User: Which surface of this Klebsiella regulatory protein does the antibody Fv cover? Here are the sequences.

Target: MAKTDEVVSAKMIPVVQGIVDWIEAHIFDTLSVSAIAKKSGYSHWYFQRQFAMVTGCTLASYVSRRKMTIATIYLTQTQASIQSISQCLGYEGQAAFCRTFHRHFGMSPTRYRRDTPGKESNLHIPCGWG

Starting design: VH: QVQLVQSGAEVKKPGESVKVSCKASGYTLLYYIIHWVRQAPGQGLEWMGWIFAGDGEIQYNEKFKGRVTITADKSTSTAYMELSSLRSEDTAVYYCARERRLILYWGQGTTVTVSS VL: DIQMTQSPSSLSASVGDRVTITCKASQNKLPLAAWYQQKPGKAPKLLISSASNLQSGVPSRFSGSGSGTDFTLTISSLQPEDFATYFCQQRYRTLVTFGQGTKVEIK

The predicted pose of the binder on its target:
């Protein structure tokens, strides 16, 4: 209980904002939590905790949710193949992408595309800073 | 609000270099992604490259690699673009732009004229 | 590398007209385009992000859509202040590409 009462350091707000911008610029790459935290110039543990406090979600969750949101845009607003979407978002293979997508949405990407009305997709930024 | 203020217009001769500055007001350049984009008279926008000011990570447009140098000075919150070996076709308005959530927020532009 | 080709390169239209500008990517890898408006002597201004996301303060007559390699900016009822040049932009990994622009002239 008391161990979760950490407060946001005011100097960390612009750092987190800048790292979020860096993540968005590199969202189509394979991103590791370690590589992202390194960009901050702070210890990985300290930065990840500050990131979660500022944004409301863990660094790993932020990246995953952003990639999945972009995936829904591709699925509903383009004719891109599932393979192309997975490669574009930096997944090692279609299987990994499909597992993550199913975990996030409860259905396969193919079914999502078929059953979901266009432009009514999840275009919001997941738990992001903004 | 974040604003980018660029250095003033420059007139150069062929073979010279130009260095355009881009100062971030209201914020530090601590972790900005700064793009440089130019526009020749009556022409479209041409991306030159970007820098992540935090650690100096750079991506250049291959067309300009070898002639363009993009740098940042965090202590003065200023990014720089230097273009060397100028030619008349380098006459353009040069913009810096801050990236936020994949959106570009542009400076006012710097006119560089290369003439003999 | 990915090229963005806009069409038309210019157009003339009357106030109240529906205007459509297209942007085609050379490869089916970057369906999420942004659209910028640029008036003479001014820096570009963002209108649409992520293919269809209208920016705050941009009139609702502007809309965007994308399908495969094709992206569209639509002005449903052209106004005198919409005289400008419009650019599409895409980002693939670390690379940024702009379309060549479309000049919209009001009759």
């Amino acid at each position: 209980m008391a161990k979760t009462d950490e407060v946001v350091s005011a100097k960390m707000i612009p750092v987190v904002q800048g790292i979020v911008d860096w993540i968005e610029a590199h969202i189509f790459d394979t991103l590791s939590v370690s590589a992202i935290a390194k960009k901050s110039g702070y210890s990985h543990w300290y930065f990840q905790r500050q990131f979660a406090m500022v944004t409301g979600c863990t660094l790993a969750s932020y990246v995953s949710r952003r990639k999945m949101t972009i995936a829904t845009i591709y699925l509903t607003q383009t004719q891109a193949s599932i393979q192309s979407i997975s490669q574009c978002l930096g997944y090692e293979g279609q299987a990994a992408f499909c597992r993550t997508f199913h975990r996030h949405f409860g259905m396969s990407p193919t079914r999502y595309r078929r059953d979901t009305p266009g432009k009514e997709s999840n275009l919001h930024i997941p738990c992001g800073w903004g | 609000q974040v604003q980018l203020v660029q250095s003033g217009a420059e007139v150069k001769k062929p073979g010279e270099s130009v260095k355009v500055s881009c100062k971030a007001s209201g914020y530090t350049l601590l972790y900005y992604i700064i793009h440089w984009v130019r526009q020749a008279p009556g022409q479209g926008l041409e991306w030159m490259g970007w820098i992540f000011a935090g650690d100096g990570e750079i991506q250049y447009n291959e067309k300009f690699k070898g002639r363009v140098t993009i740098t940042a000075d965090k202590s003065t919150s200023t990014a720089y673009m230097e273009l060397s070996s100028l030619r008349s076709e380098d006459t353009a308005v040069y913009y810096c732009a801050r990236e936020r959530r994949l959106i570009l927020y542009w400076g006012q532009g710097t006119t560089v004229t290369v003439s003999s | 590398d990915i090229q963005m080709t806009q069409s038309p390169s210019s157009l003339s239209a009357s106030v109240g007209d529906r205007v459509t500008i297209t942007c085609k990517a050379s490869q089916n890898k970057l369906p999420l385009a942004a659209w910028y408006q640029q008036k003479p002597g001014k820096a570009p201004k963002l209108l649409i992000s992520s293919a269809s996301n209208l920016q705050s303060g941009v009139p609702s007559r502007f809309s965007g859509s994308g399908s495969g390699t094709d992206f569209t900016l639509t002005i449903s009822s052209l106004q005198p202040e919409d005289f400008a040049t419009y650019f599409c932009q895409q980002r693939y990994r670390t690379l940024v590409t702009f379309g060549q622009g479309t000049k919209v002239e009001i009759k």

Model: It covers a largely helical surface, including the target's stretch from Val15 to Asp29, with Lys39 and Ser40 under the heavy chain and Ile73 and Tyr74 under the light chain. Numbering runs sequentially along each chain. All structures and binding effects here are model predictions, not experimental findings.

User: What happens with light Pro31→Ser and light Arg93→Lys?

Model: The mutant scores about level with the starting design, which remains the incumbent. Light position 31 makes no lasting contact either way. Light Arg93 forms a salt bridge with target Asp29 and hydrogen-bonds to the backbone of Phe28 and Gln87, whereas lysine only grazes Ala25 and Phe28. Those bonds appear dispensable in this pairing.

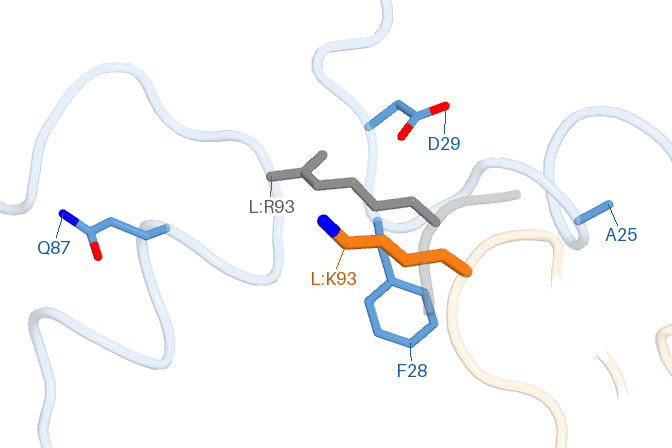
Light Arg93→Lys, with the old side chain in gray, the new in orange, and target Ala25, Phe28, Asp29 and Gln87 in blue. Dashes in these pictures mark polar contacts in a single prediction; the text follows the consensus of the predictions, so the two can differ.

User: And light Arg93→Tyr?

Model: The predicted effect is negative, so the incumbent stays. The model cannot place this mutant reliably, leaving no new contacts to interpret. A rigid, neutral ring may suit the area around target Asp29 less well than a flexible, positive side chain.

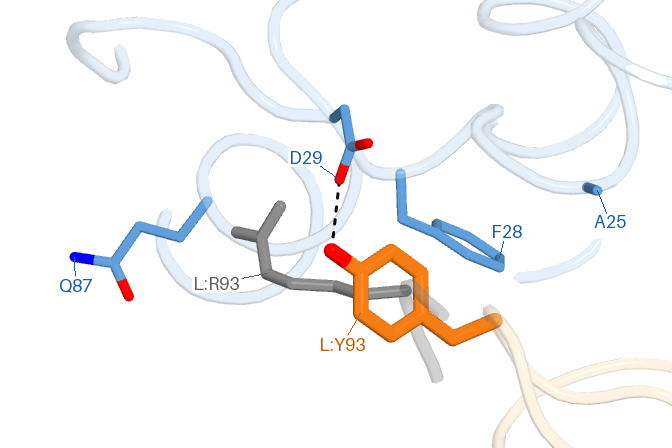
Light Arg93→Tyr beside target Ala25, Phe28, Asp29 and Gln87.

User: What about heavy Tyr31→Val with light Ser52→Lys?

Model: The pair is expected to hurt and is dropped. Heavy Tyr31 lies against target Val15, Gly18 and Ser40 and hydrogen-bonds to the Ser40 backbone, while light Ser52 just brushes target Gln77. Valine has neither tyrosine's reach nor its hydroxyl, but the mutant's pose is uncertain and either mutation could be responsible.

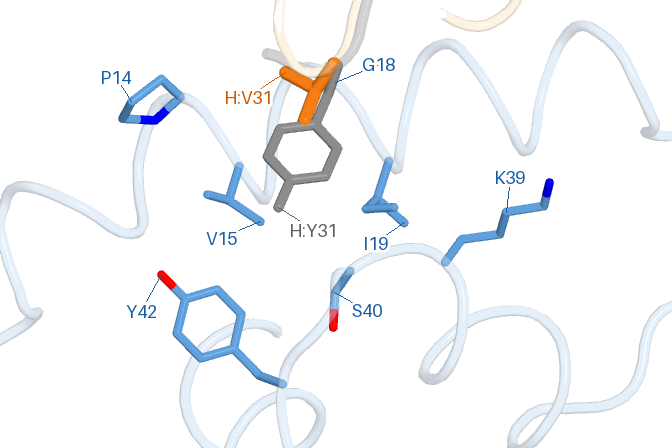
Heavy Tyr31→Val near target Val15, Gly18 and Ser40.

User: How does light Ala51→Ile fare with light Arg93→Lys?

Model: This mutant scores above the incumbent and replaces it. Light Ala51 hardly reaches target Gln77, but isoleucine rests against both Ile73 and Gln77. Light Lys93 again gives up arginine's bonds. Elsewhere, light Leu32 gains target Phe28 and Ile70, and heavy Arg98 forms a salt bridge with target Asp21 as heavy Arg101 loses its backbone bond to it. Since Lys93 came with no gain earlier, the added nonpolar packing of Ile51 is the likelier cause, though it is not tested alone.

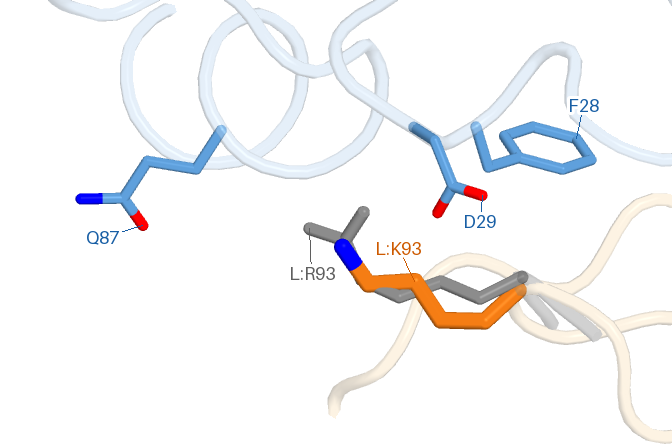
Light Arg93→Lys beside target Phe28, Asp29 and Gln87.

User: What do light Leu30→Ile and light Lys93→Met do?

Model: They make the design less likely to bind, by the model, and are not kept. At light position 30, isoleucine retains the backbone hydrogen bond to target Tyr74 and the packing against Tyr74, Ala80, Ser84 and Ile85, but loses Cys88. Light Met93 skims the same residues as lysine, without a positive charge near target Asp29. Either the altered shape or the missing charge could matter.

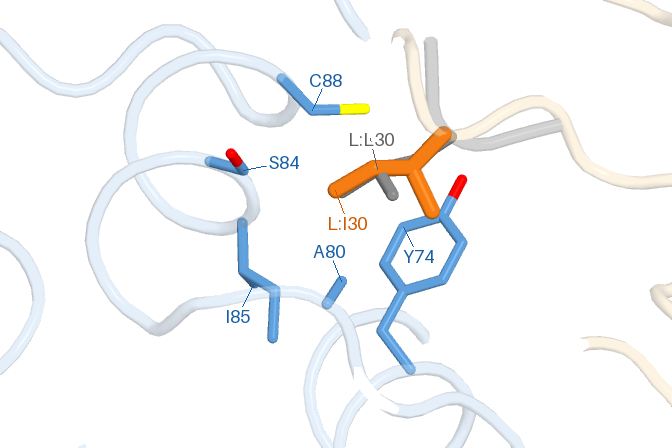
Light Leu30→Ile among target Tyr74, Ala80, Ser84, Ile85 and Cys88.

User: And heavy Tyr32→Leu with heavy Phe52→Leu?

Model: There is no clear predicted change, and the incumbent holds. Heavy Leu52 meets target Trp22 as phenylalanine does, and heavy Leu32 grazes target Asp21, where tyrosine has no stable contact. The pose shifts: heavy Ile33 gains target Ala25, heavy Trp50 loses target His26, and heavy Arg101 approaches the like-charged target Arg66. Leucine seems an adequate partner for Trp22 in this combination.

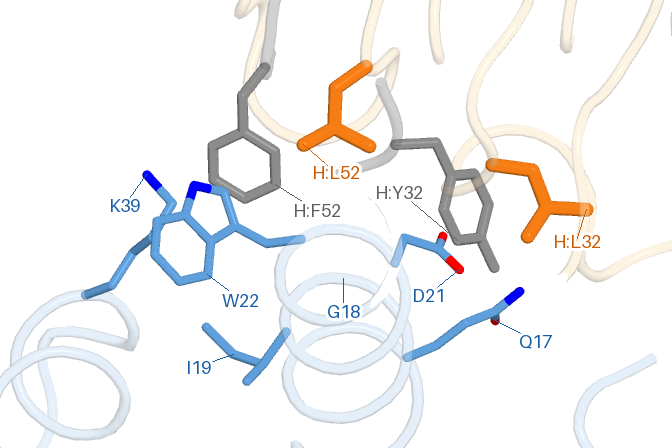
Heavy Phe52→Leu and Tyr32→Leu near target Asp21, Trp22 and Lys39.

User: What comes of heavy Tyr31→Val with light Pro31→Asn?

Model: A large predicted loss, so the incumbent stands. Before the change, heavy Tyr31 covers target Val15 and Gly18, and light Pro31 lightly touches target Tyr74. Afterward there is no dependable pose. Valine at heavy 31 recurs from an earlier losing mutant, which casts suspicion on it without isolating it.

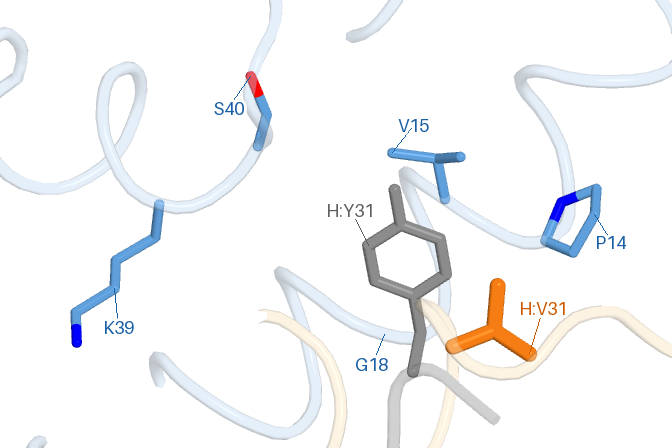
Heavy Tyr31→Val near target Pro14, Val15 and Gly18.

User: How about heavy Gly54→Arg?

Model: The predicted effect is positive, and this mutant becomes the incumbent. Glycine makes no lasting contact, while arginine lies along target Lys39, Ser40 and Gly41 and hydrogen-bonds to the Lys39 backbone. Light Leu32 loses target Ile73, but the single mutation is still a net gain. Backbone carbonyls at the end of a helix are good acceptors for arginine, which may explain why it fits even beside a lysine.

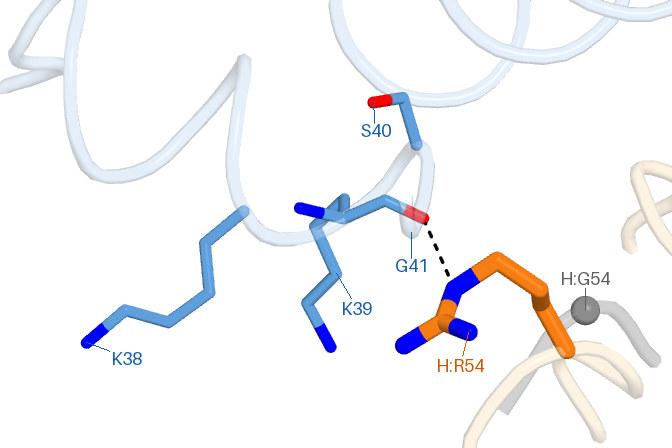
Heavy Gly54→Arg beside target Lys38, Lys39, Ser40 and Gly41.

User: What about heavy Phe52→Tyr with light Leu32→Glu?

Model: The mutant scores far below the incumbent and is discarded. Heavy Tyr52 keeps target Trp22 but loses Lys39. Light Leu32 nestles against target Phe28, Ile70 and Tyr74, and glutamate holds none of them. The pose shifts, and heavy Tyr31 leaves target Ser40. A charge facing that nonpolar patch is a plausible cause, though the added hydroxyl at heavy 52 may contribute.

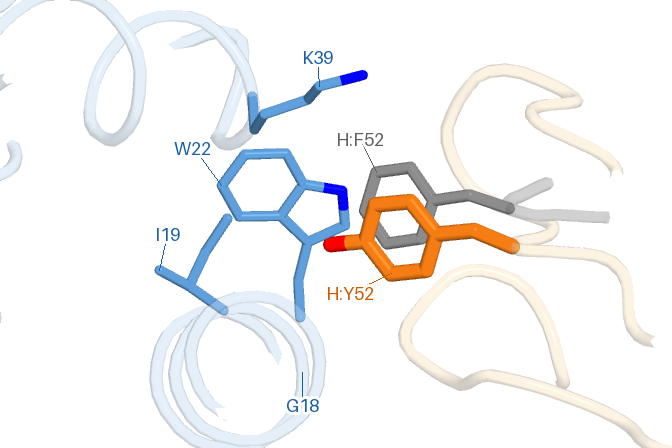
Heavy Phe52→Tyr near target Gly18, Ile19, Trp22 and Lys39.

User: And heavy Tyr31→Thr with heavy Phe52→Gly?

Model: They are expected to hurt badly, and neither is kept. Heavy Tyr31 spans target Val15, Gly18, Ile19 and Ser40, whereas threonine reaches only Gly18. Glycine at heavy 52 gives up target Trp22 and Lys39, and heavy Arg54 also loses its hold on Lys39 and Ser40. Shrinking both aromatic side chains probably leaves this part of the target poorly covered.

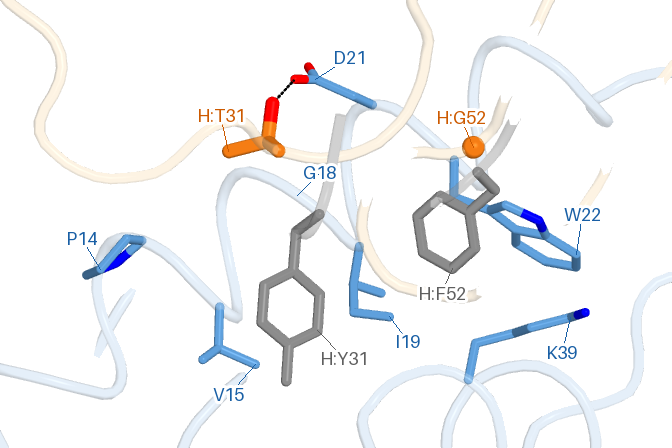
Heavy Tyr31→Thr and Phe52→Gly near target Val15, Gly18, Ile19, Trp22 and Lys39.

User: What happens with heavy Tyr31→Arg and light Leu32→Val?

Model: By the model, this mutant is much less likely to bind, so the incumbent remains. No trustworthy pose emerges. Arginine puts a charge where tyrosine meets target Val15 and Ile19, and valine is shorter than the leucine that reaches target Phe28, Ile70 and Tyr74. Their effects cannot be separated.

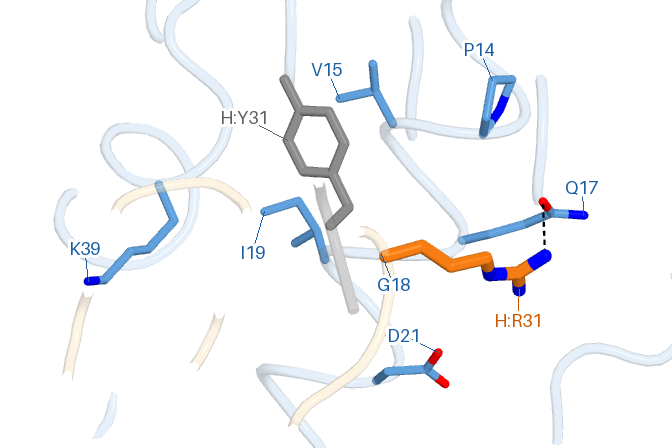
Heavy Tyr31→Arg near target Val15, Gly18 and Ile19.

User: And heavy Leu30→Thr on its own?

Model: It brings a large predicted loss and is dropped. Neither side chain has a steady contact with the target, but the neighbors rearrange. Heavy Tyr31 loses target Ser40, hydrogen bond included, and picks up Pro14, while heavy Arg54 trades packing against target Lys39 for Val15. Leucine may therefore support the loops that do make contact.

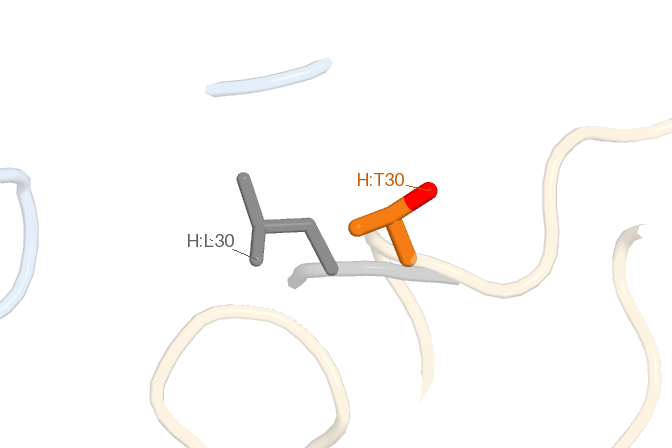
Heavy Leu30→Thr, with no target residue close enough to draw.

User: What do heavy Thr28→Ser and heavy Leu29→Ile do?

Model: Together they give a predicted gain, making this mutant the incumbent. Heavy Thr28 brushes target Pro14, serine has no lasting contact, and heavy position 29 has none before or after. The contacts do not explain the improvement, and neither mutation can be credited alone.

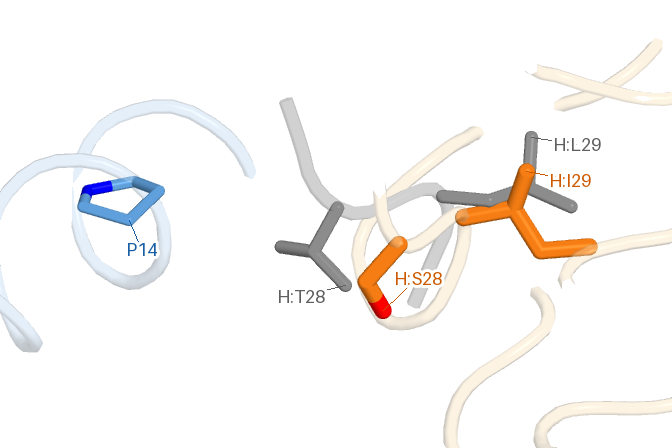
Heavy Thr28→Ser and Leu29→Ile near target Pro14.

User: How does heavy Ile33→Val fare with light Lys29→Asn?

Model: The predicted effect is strongly negative, so the incumbent is unchanged. Heavy Ile33 presses against target Trp22, while valine meets Asp21 and Ala25 instead. Light Asn29 grazes target Cys88, where lysine makes no stable contact. Heavy Tyr31 also slips off target Ile19 and Ser40. Losing the Trp22 contact may unsettle the heavy chain, although the light mutation cannot be excluded.

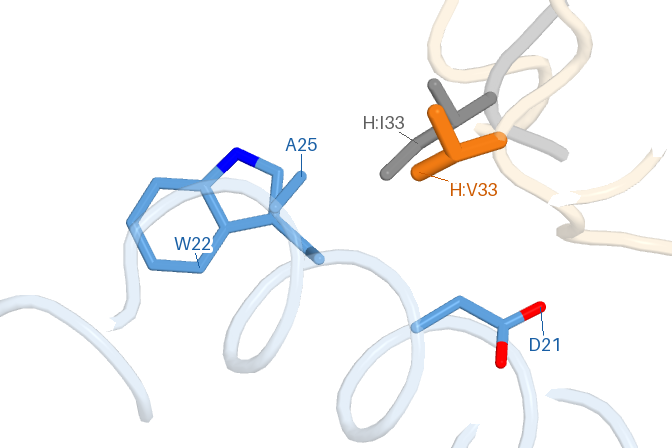
Heavy Ile33→Val near target Asp21, Trp22 and Ala25.

User: What about heavy Ile103→Glu with light Ala33→Val?

Model: The mutant scores about the same as the incumbent and is not adopted. Neither position engages the target before or after, which is consistent with the design tolerating both the new charge and the extra bulk.

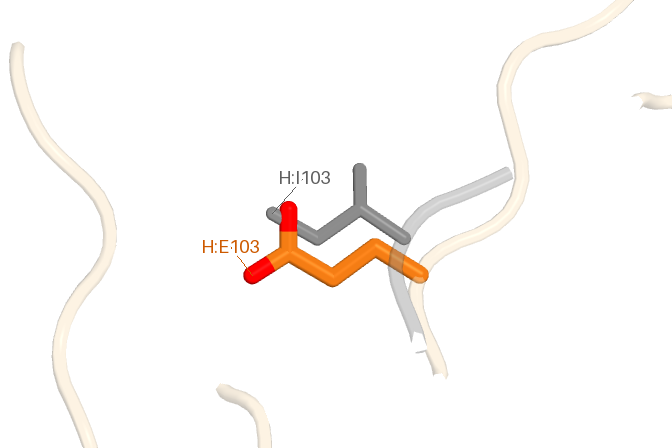
Heavy Ile103→Glu, with no target residue near enough to show.

User: And heavy Tyr31→Lys with light Leu32→Thr?

Model: This pair scores far below the incumbent and is set aside. It replaces the tyrosine that covers target Val15, Ile19 and Ser40 and the leucine that touches target Ile70, and the model finds no reliable placement. Both new side chains are more polar, probably a poor match for those surfaces, but their shares of the loss are unknown.

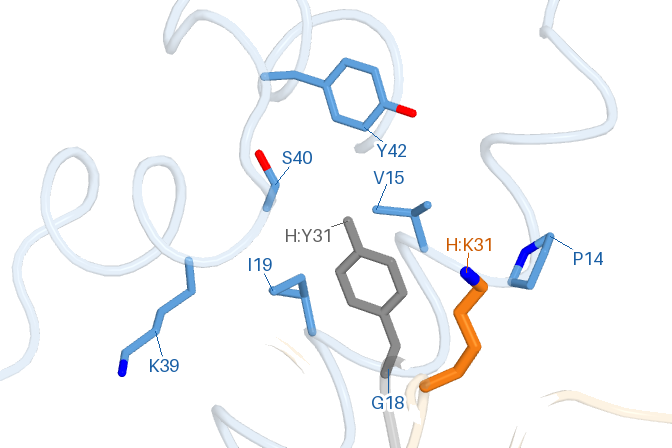
Heavy Tyr31→Lys near target Val15, Ile19 and Ser40.

User: What does heavy Leu30→Thr do now that heavy Ser28 and Ile29 are in place?

Model: It is again expected to hurt greatly, and the incumbent stays. The position still has no direct contact, yet heavy Tyr31 loses target Ile19 and Ser40 and gains Pro14. Similar slippage in both backgrounds supports an indirect, structural role for the leucine.

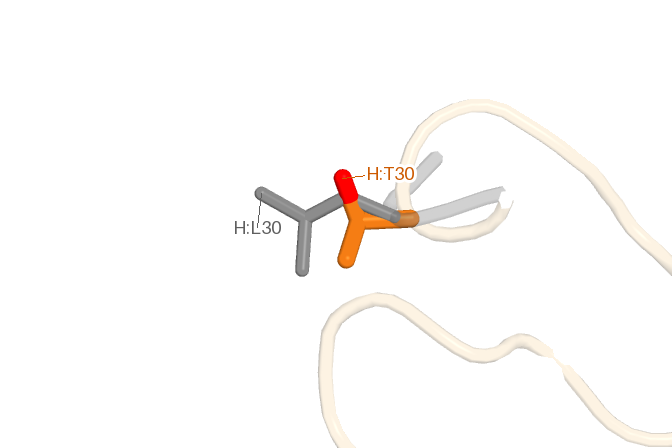
Heavy Leu30→Thr, with no target residue within drawing range.

User: Which design is best overall, and what does this target want from a binder?

Model: The best carries heavy Thr28→Ser, Leu29→Ile and Gly54→Arg with light Ala51→Ile and Arg93→Lys. It scores far above the start, and its predicted interface is moderately confident.

Its sequence: VH: QVQLVQSGAEVKKPGESVKVSCKASGYSILYYIIHWVRQAPGQGLEWMGWIFARDGEIQYNEKFKGRVTITADKSTSTAYMELSSLRSEDTAVYYCARERRLILYWGQGTTVTVSS VL: DIQMTQSPSSLSASVGDRVTITCKASQNKLPLAAWYQQKPGKAPKLLISSISNLQSGVPSRFSGSGSGTDFTLTISSLQPEDFATYFCQQRYKTLVTFGQGTKVEIK

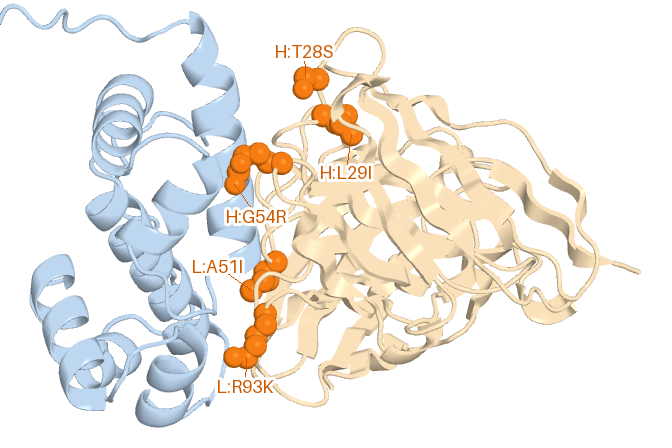
The whole final complex, with the target in pale blue, the binder in pale orange and the side chains that differ from the start as orange spheres.

The predictions favor tyrosine at heavy 31, covering target Val15 and Ile19 and bonding to the Ser40 backbone. Every mutant replacing it does worse, though each carries a second mutation. Target Trp22 appears to want substantial nonpolar partners: isoleucine at heavy 33 and phenylalanine, or possibly leucine, at heavy 52. Arginine at heavy 54 adds a bond to the target Lys39 backbone.

Several other contacts are modelled but untested by mutation. Heavy Asp55 and Glu57 pair with the charge of target Lys39, heavy Trp50 meets target His26, and heavy Arg100, Arg101 and Leu102 cover target Asp21, Trp129 and Glu24.

On the light chain, the predictions favor leucine at 32 against target Ile70, isoleucine at 51 against target Ile73 and Gln77, and arginine or lysine at 93 near target Asp29. They argue against small or charged replacements at heavy 31 and light 32, and against tyrosine at light 93. They also favor keeping heavy Leu30 over threonine, even though it makes no steady contact with the target.